The target is dihydropteridine reductase from Gallibacterium anatis.

Target sequence: MVLTEQAAKEKLFPIAFNQQQVLDASAVLMILADREAIKQPLVEKLNETQVKQGFLPEELKQQMIGMTVGFYQGLEQQKIMNFLGLDIGLFAMSFMLAAEEKGWNTSPMIGYNSQALRSAFSISERYEDVLLIAIGKKVKEPHQSYRYDVNEFVTWDEMPTA

Starting minibinder: SKKTQTLTFGNATVTIIADEYEDEDGDEILDAEINGSSRDKEDGSETTKTLKFRAIVNGNPLGAAFFMQKIRKIAAAILLALSFN

Predicted structure:
């Protein structure tokens, strides 16, 4: 869901713990995971589309559908949510990198009241709210740069001693 | 063999190029390239972005299909980002 109207951003502001970047943003992207995305009907629709687009042979469609649905049916709910979250992370990172290259500032936010968000924007139990991304013009935002030294979080061959 | 798909949204376009072939060691390779572009309405300048990915598929058509699902998700994200004016 893309929020651009000032009234929507003002409604979001207290939900996002009064973070000023919500009000200053040109848009706020609300990223939701669809719990139905791994179930038969939507898996069928995705694979039918892939066949039409030439990325999946028609003769493999049913095998791909069956293995996809069967894979997720064998998982605990938490593991399913972890895989859906991974897909959203790929989307969000790709979006932010491309937007930054085009001259937009992006700011991902997990600091918000999930229950209040879901109530205020009528988000059903079908969807999991995962991430907010504020999008604004780079010209007016102060540069904020922080980074860990790579040696602080990269290890080779073995995990660090606990 | 190469397959190409083009997606358009607003002033932005994304082209996905998938190239499946066998390398010198007999491995089946799937190369995926994402080429995004958009044109600024005010000054006519063009913004472009290219990402390249590679998978070793070796007779695993389900792995190849899964890989391409992720490529399309990344392409959709780039298309959306490039569509902001």
């Amino acid at each position: 869901m893309v929020l651009t109207e000032q009234a929507a951003k003002e409604k979001l502001f207290p939900i996002a713990f009064n973070q000023q970047q919500v009000l200053d943003a040109s848009a706020v992207l609300m990223i939701l995971a669809d719990r139905e995305a791994i179930k038969q009907p939507l898996v069928e629709k995705l694979n039918e589309t892939q066949v039409k687009q030439g990325f999946l042979p028609e003769e493999l469609k049913q095998q791909m559908i069956g293995m996809t649905v069967g894979f997720y049916q064998g998982l605990e709910q938490q593991k399913i949510m972890n895989f859906l979250g991974l897909d959203i992370g790929l989307f969000a990172m790709s979006f932010m990198l491309a937007a930054e290259e085009k001259g937009w500032n992006t700011s991902p936010m997990i600091g918000y009241n999930s229950q209040a968000l879901r109530s205020a924007f009528s988000i059903s139990e079908r969807y999991e709210d995962v991430l907010l991304i504020a999008i604004g013009k780079k010209v007016k935002e102060p540069h904020q740069s922080y980074r860990y030294d790579v040696n602080e979080f990269v290890t080779w061959d073995e995990m660090p001693t606990a | 063999s190469k397959k190409t798909q083009t997606l358009t949204f607003g002033n932005a376009t994304v082209t996905i190029i998938a190239d499946e072939y066998e390398d010198e060691d007999g491995d089946e390779i799937l190369d995926a390239e994402i080429n995004g572009s958009s044109r600024d309405k005010e000054d006519g300048s063009e913004t472009t972005k290219t990402l390249k990915f590679r998978a070793i598929v070796n007779g695993n058509p389900l792995g190849a299909a899964f890989f391409m699902q992720k490529i399309r998700k990344i392409a959709a994200a780039i298309l959306l980002a490039l569509s902001f004016n």

All structures and outcomes here are computed predictions about the interface, not measurements.

## Trial 1

Q: The binder's Pro61 touches target Leu60, Leu62 meets target Gln63, Met64 and Met67, Lys73 meets target Asp87 and Phe91, and Ser83 grazes target Lys102. Would you expect swapping proline 61 to glycine, leucine 62 to phenylalanine, lysine 73 to leucine and serine 83 to tryptophan to loosen its hold?

A: Yes, the predicted hold loosens. The pose is too uncertain to blame any one swap, and the starting design remains the baseline.

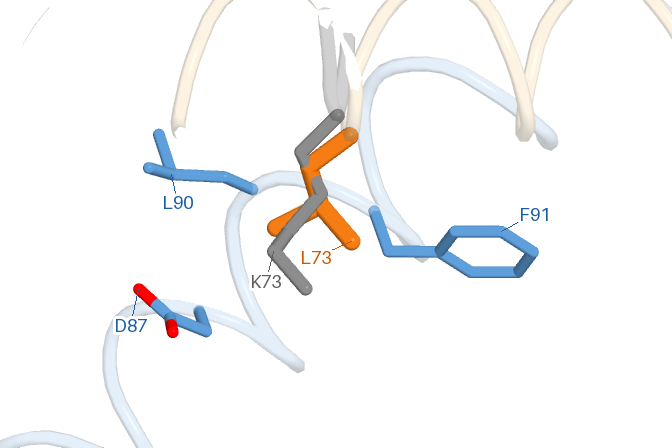
Lysine 73 to leucine near target Asp87, Leu90 and Phe91, with the old side chain gray, the new orange and the target's residues blue. Throughout, dashed lines are the polar contacts of just the one model drawn; some don't hold up in repeat predictions, and the text doesn't count them.

## Trial 2

Q: Binder Gln5 contacts target Gln53 and Phe55, while Lys49 rests on target Ala98 and salt-bridges to Glu101. Is there any binding benefit from glutamine 5 to asparagine with lysine 49 to leucine?

A: Yes, a predicted benefit, and both swaps enter the baseline. Asn5 keeps the same contacts, and Leu49 keeps the packing without the salt bridge. Binder Ala65 and Gln69 gain hydrogen bonds to target Gln50 and Asn47, respectively, suggesting a better seated helix.

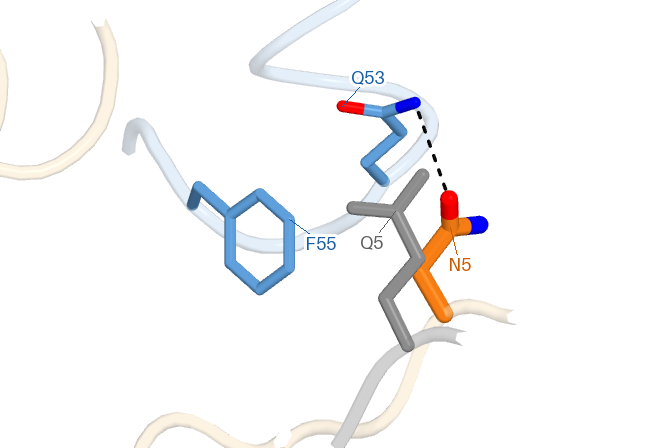
Glutamine 5 to asparagine beside target Gln53 and Phe55.

## Trial 3

Q: Binder Leu62 lies against target Leu60, Gln63, Met64 and Met67, and Phe84 sits among target Val2, Ala27, Phe95, Trp104 and Ile135. Is leucine 62 to phenylalanine with phenylalanine 84 to histidine likely to gain or lose affinity?

A: It is likely to lose a great deal, and is dropped. No reliable pose emerges, though polar histidine plausibly suits that greasy pocket poorly.

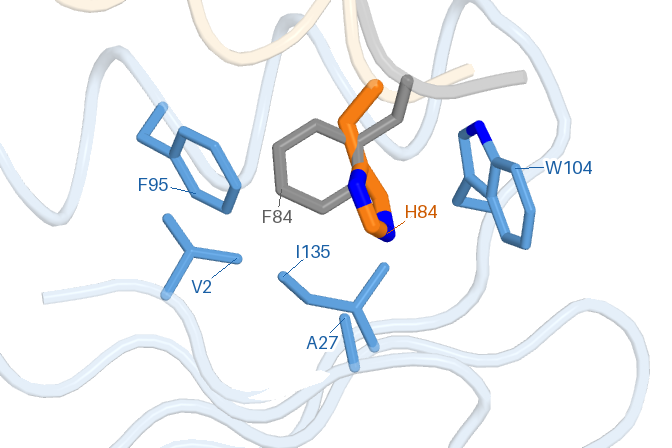
Phenylalanine 84 to histidine, overlaid on the baseline pose, with target Val2, Ala27, Phe95, Trp104 and Ile135.

## Trial 4

Q: Binder Ala77 nestles against target Phe91, Ser94 and Phe95, while Asn85 brushes target Lys102 and Trp104. Is alanine 77 to histidine with asparagine 85 to aspartate predicted to strengthen or weaken binding?

A: It is predicted to weaken it greatly, so the baseline stands. The binder's placement becomes uncertain; perhaps histidine cannot fit where alanine does.

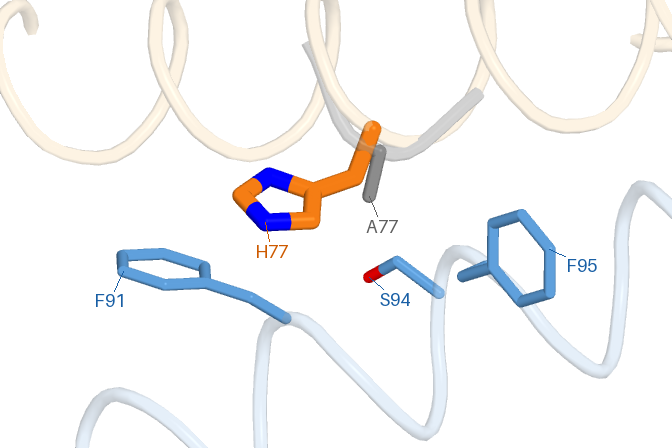
Alanine 77 to histidine beside target Phe91, Ser94 and Phe95.

## Trial 5

Q: Binder Leu49 touches target Ala98 and Glu101, Lys70 pairs with target Asp87, Ile74 meets target Leu90, and Ala77 meets target Phe91, Ser94 and Phe95. What do leucine 49 to valine, lysine 70 to arginine, isoleucine 74 to histidine and alanine 77 to glycine do to binding?

A: They strengthen predicted binding, and all are kept. Val49 retains its contacts, Arg70 packs against Asp87 while preserving the salt bridge, and His74 adds a hydrogen bond to Ser94. Gly77 makes little contact but may let the helix settle, since binder Ala76 and Ile78 now reach target Phe91 and Ser94, respectively.

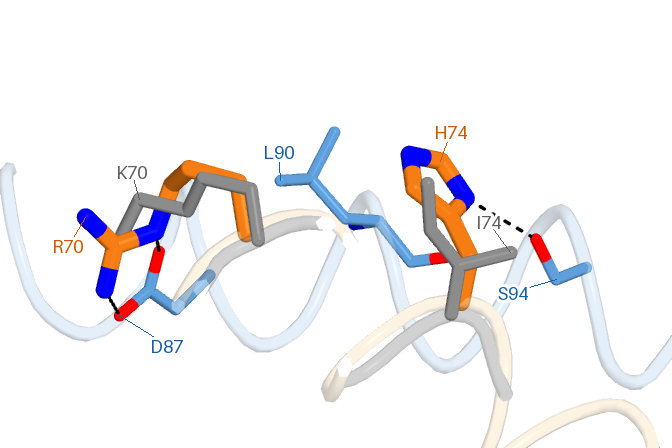
Lysine 70 to arginine and isoleucine 74 to histidine, with target Asp87, Leu90 and Ser94.

## Trial 6

Q: Binder Lys3 touches target Phe55, Gln69 hydrogen-bonds to target Asn47 and Gln50, Arg70 pairs with target Asp87, and Leu82 meets target Lys102. How do lysine 3 to arginine, glutamine 69 to aspartate, arginine 70 to glutamine and leucine 82 to arginine alter the interaction?

A: The modelled interaction is greatly diminished, and none is kept. Asp69 loses both hydrogen bonds and brings negative charge near Asp87, while Gln70 forfeits the salt bridge. These costs seem to outweigh new links from Arg3 to target Gly54, Arg82 to target Glu101 and binder Lys73 to Asp87.

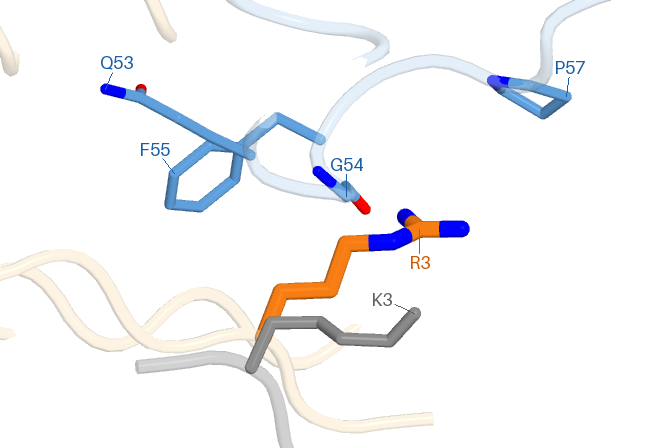
Lysine 3 to arginine near target Gln53, Gly54, Phe55 and Pro57.

## Trial 7

Q: Binder Arg72 hydrogen-bonds to target Gln53, and Lys73 leans on target Asp87. Would you expect arginine 72 to isoleucine with lysine 73 to leucine to loosen the hold?

A: No, the predicted hold tightens, making this the baseline. Ile72 packs against target Phe55, and Leu73 reaches target Leu90 as well as Asp87. Covering these nonpolar side chains probably repays the lost hydrogen bonding to Gln53.

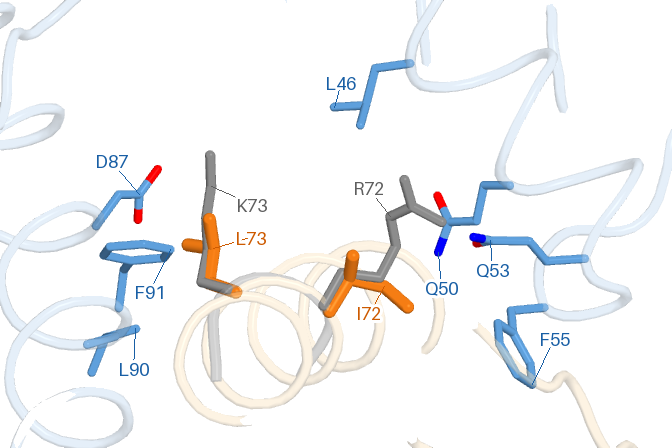
Arginine 72 to isoleucine and lysine 73 to leucine, with target Gln53, Phe55, Asp87, Leu90 and neighbors.

## Trial 8

Q: Binder Leu80 contacts target Leu29 and Phe95, and Phe84 occupies the pocket at target Trp104. Does leucine 80 to arginine with phenylalanine 84 to leucine bring any benefit?

A: None. It is a large predicted liability and is discarded. Without a dependable pose, burying a charge and underfilling the pocket are only suspected causes.

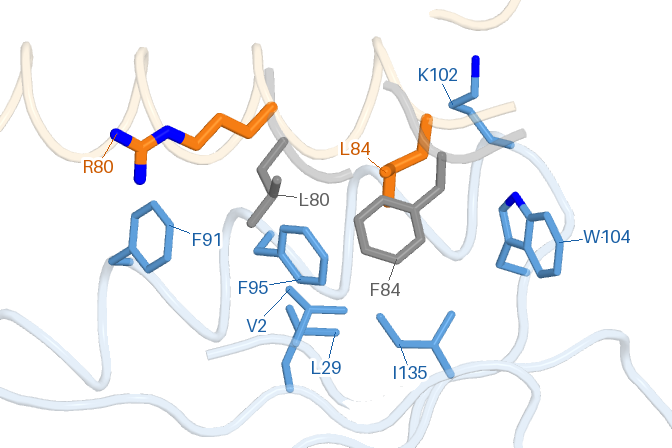
Leucine 80 to arginine and phenylalanine 84 to leucine, with target Leu29, Phe95, Trp104 and neighbors.

## Trial 9

Q: Binder Pro61 touches target Leu60, and Leu80 spans target Leu29 and Phe95. Is proline 61 to aspartate with leucine 80 to isoleucine likely to gain or lose affinity?

A: It is likely to lose affinity, so the baseline stays. Asp61 still meets Leu60, but Ile80 trades Leu29 for target Phe91. Side-chain shape may matter here, beyond greasiness.

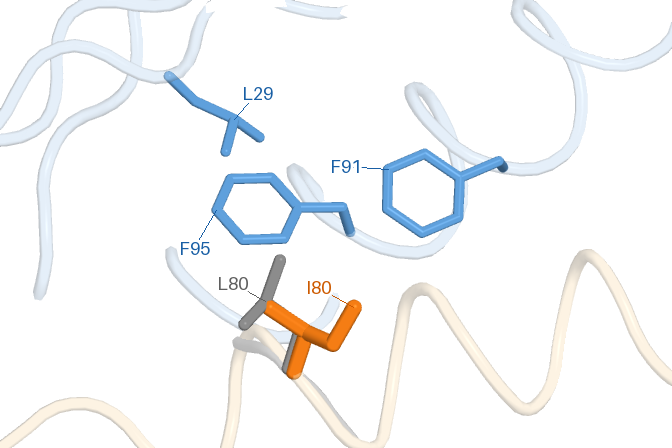
Leucine 80 to isoleucine among target Leu29, Phe91 and Phe95.

## Trial 10

Q: Binder Arg70 salt-bridges to target Asp87, and Ala76 touches target Phe91. Is arginine 70 to glutamate with alanine 76 to valine predicted to strengthen or weaken binding?

A: It is predicted to weaken it sharply, and is set aside. Val76 still touches Phe91, while Glu70 keeps only its contact with target Leu90. Reversing the charge that pairs with Asp87 is the likelier cause.

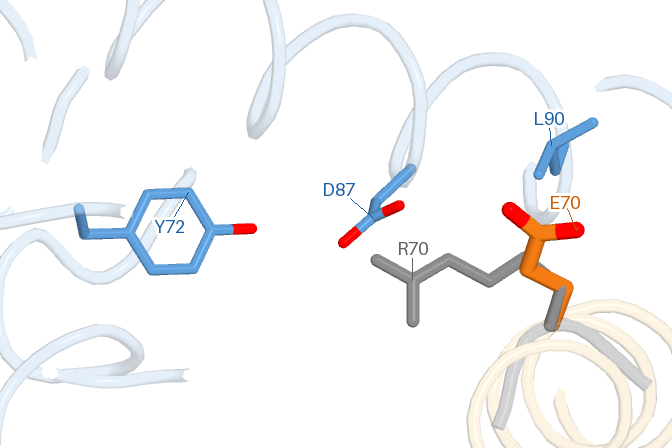
Arginine 70 to glutamate near target Tyr72, Asp87 and Leu90.

## Trial 11

Q: Binder Asn5 touches target Gln53 and Phe55, Leu51 skims target Ser94, Ile78 covers target Ser94 and Ala98, and Leu82's backbone bonds to target Lys102. What do asparagine 5 to valine, leucine 51 to methionine, isoleucine 78 to arginine and leucine 82 to proline do to binding?

A: Predicted binding falls steeply, and the baseline stands. No trustworthy pose is found. Proline may distort the helix, and arginine may crowd the interface.

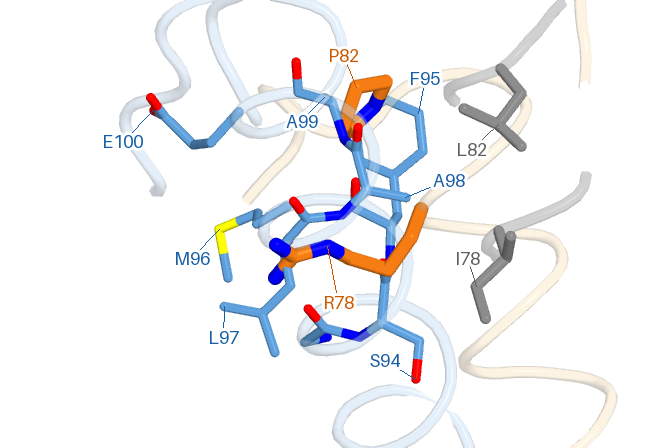
Isoleucine 78 to arginine and leucine 82 to proline, overlaid on the baseline pose, beside target Met93 through Glu100.

## Trial 12

Q: Binder Ala81 fits against target Phe95, Ala98 and Ala99, and Leu82 contacts target Lys102. How does alanine 81 to valine with leucine 82 to tryptophan alter the interaction?

A: The modelled interaction is much diminished, and neither swap stays. Val81 adds target Trp104, and Trp82 adds target Ala98 and Glu101. However, binder Val49 loses its contacts and Phe84 its backbone bond to Lys102, suggesting that the bulk displaces neighbors.

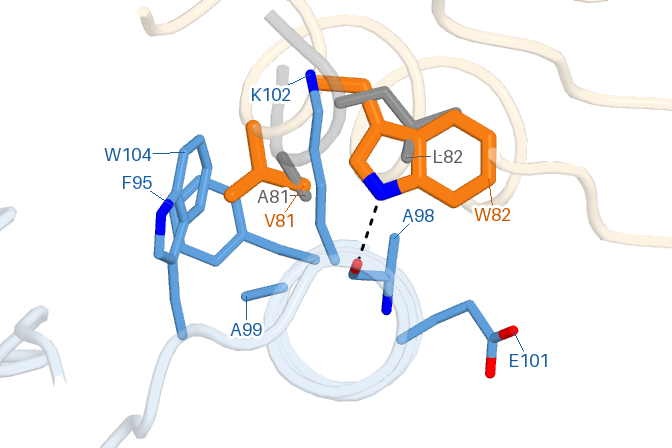
Alanine 81 to valine and leucine 82 to tryptophan, with target Phe95, Ala98, Ala99, Glu101, Lys102 and Trp104.

## Trial 13

Q: Binder Ala76 touches target Phe91, Leu80 meets target Leu29 and Phe95, and Ser83 and Asn85 graze target Lys102 and Trp104, respectively. Would you expect alanine 76 to lysine, leucine 80 to tyrosine, serine 83 to proline and asparagine 85 to tyrosine to loosen the hold?

A: Yes, the predicted hold loosens greatly, so all are dropped. Lys76 and Pro83 keep similar contacts, but Tyr80 misses Leu29. Tyr85 engages Trp104 while binder Phe84 loses it, which may unsettle the pocket.

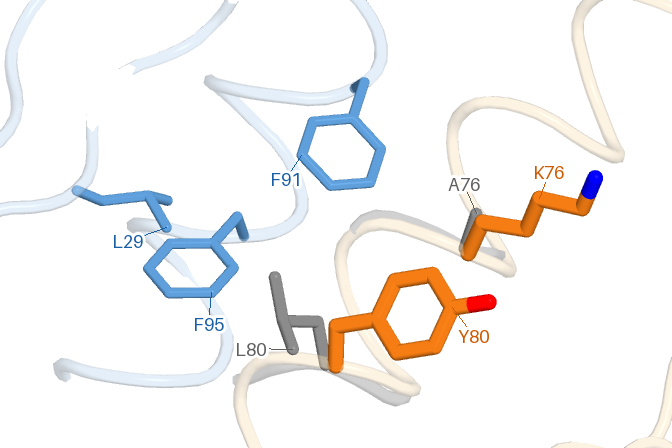
Alanine 76 to lysine and leucine 80 to tyrosine, with target Leu29, Phe91 and Phe95.

## Trial 14

Q: Binder Leu51 skims target Ser94, His74 meets target Leu90 and Ser94, Ala76 touches target Phe91, and Phe84 fills the pocket at target Trp104. Is there any benefit from leucine 51 to threonine, histidine 74 to serine, alanine 76 to leucine and phenylalanine 84 to tryptophan?

A: None. The predicted cost is large, and the baseline stays. Leu76 and Trp84 keep their partners, but Thr51 drifts free, Ser74 retains only the hydrogen bond to Ser94, and binder Leu80 loses target Leu29. Thinner packing may be responsible.

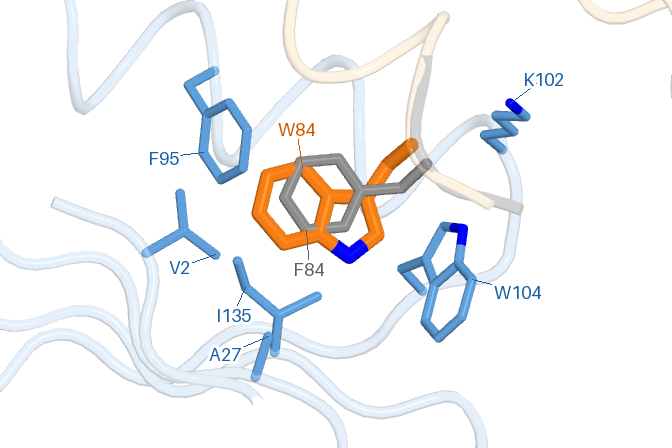
Phenylalanine 84 to tryptophan among target Val2, Ala27, Phe95, Lys102, Trp104 and Ile135.

## Trial 15

Q: Binder Leu62 touches target Gln63, Met64 and Met67, and Arg70 pairs with target Asp87. Is leucine 62 to phenylalanine with arginine 70 to histidine likely to gain or lose affinity?

A: It is likely to lose affinity, and is not kept. Phe62 misses Gln63, and the mostly uncharged His70 forms no salt bridge. Either could contribute.

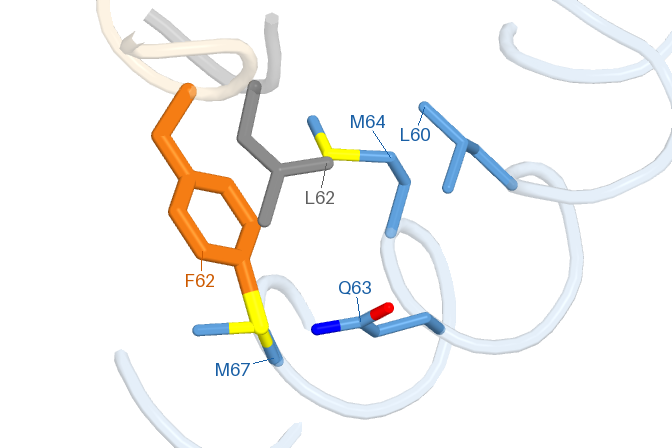
Leucine 62 to phenylalanine beside target Leu60, Gln63, Met64 and Met67.

## Trial 16

Q: Binder Asn5 touches target Gln53 and Phe55, and Leu73 touches target Asp87 and Leu90. Is asparagine 5 to glutamine with leucine 73 to lysine predicted to strengthen or weaken binding?

A: It is predicted to weaken it, leaving the baseline unchanged. Gln5 keeps the same partners, whereas Lys73 loses Leu90 without forming a salt bridge to Asp87. Nonpolar packing seems more useful at this position.

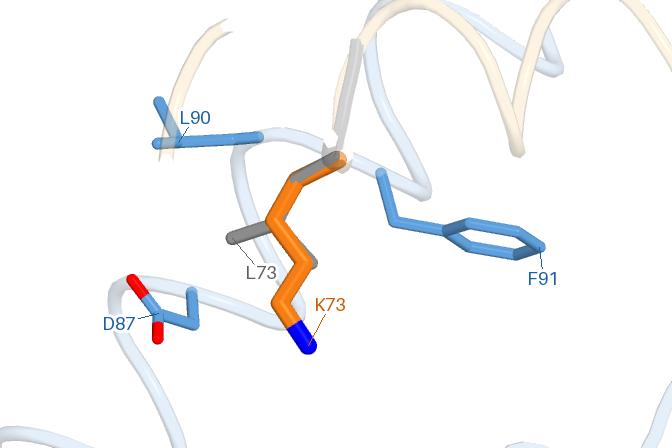
Leucine 73 to lysine near target Asp87, Leu90 and Phe91.

## What the target wants

The best design comes from trial 7 and also carries the swaps of trials 2 and 5. It is predicted to bind far better than the start, with a confidently modelled interface.

Final sequence: SKKTNTLTFGNATVTIIADEYEDEDGDEILDAEINGSSRDKEDGSETTVTLKFRAIVNGNPLGAAFFMQRIILHAAGILLALSFN

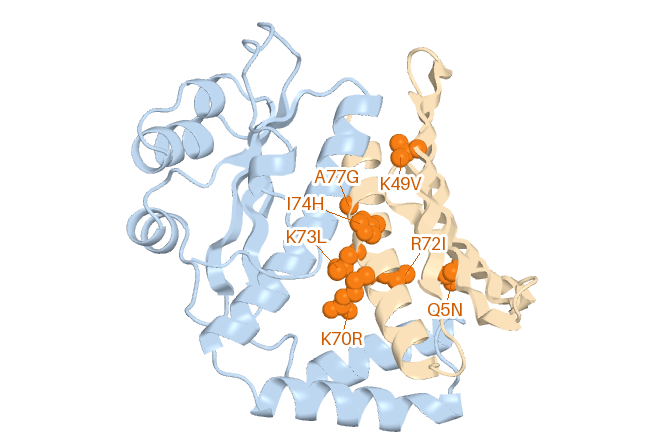
The final complex, with the target pale blue, the binder pale orange and side chains that differ from the start as orange spheres.

The predictions favor a closely fitted, largely nonpolar binder helix, although swaps always come in groups, so individual roles are inferred. Binder Ile72 covers target Phe55, Leu73 covers target Leu90, Leu62 meets target Met64 and Met67, and Leu80 spans target Leu29 and Phe95. Just past the helix, Phe84 fills the pocket formed by target Val2, Phe95, Trp104 and Ile135. Small side chains suit binder positions 76, 77 and 81.

The favored polar anchors are a positive charge at binder position 70 for target Asp87, Gln69 for target Asn47 and Gln50, His74 for target Ser94, and backbone bonds to target Lys102.

The predictions argue against acidic residues at binder positions 69 and 70, phenylalanine at 62, proline near the helix's end, extra bulk at 77, 81 or 82, and replacing Leu80 or Phe84.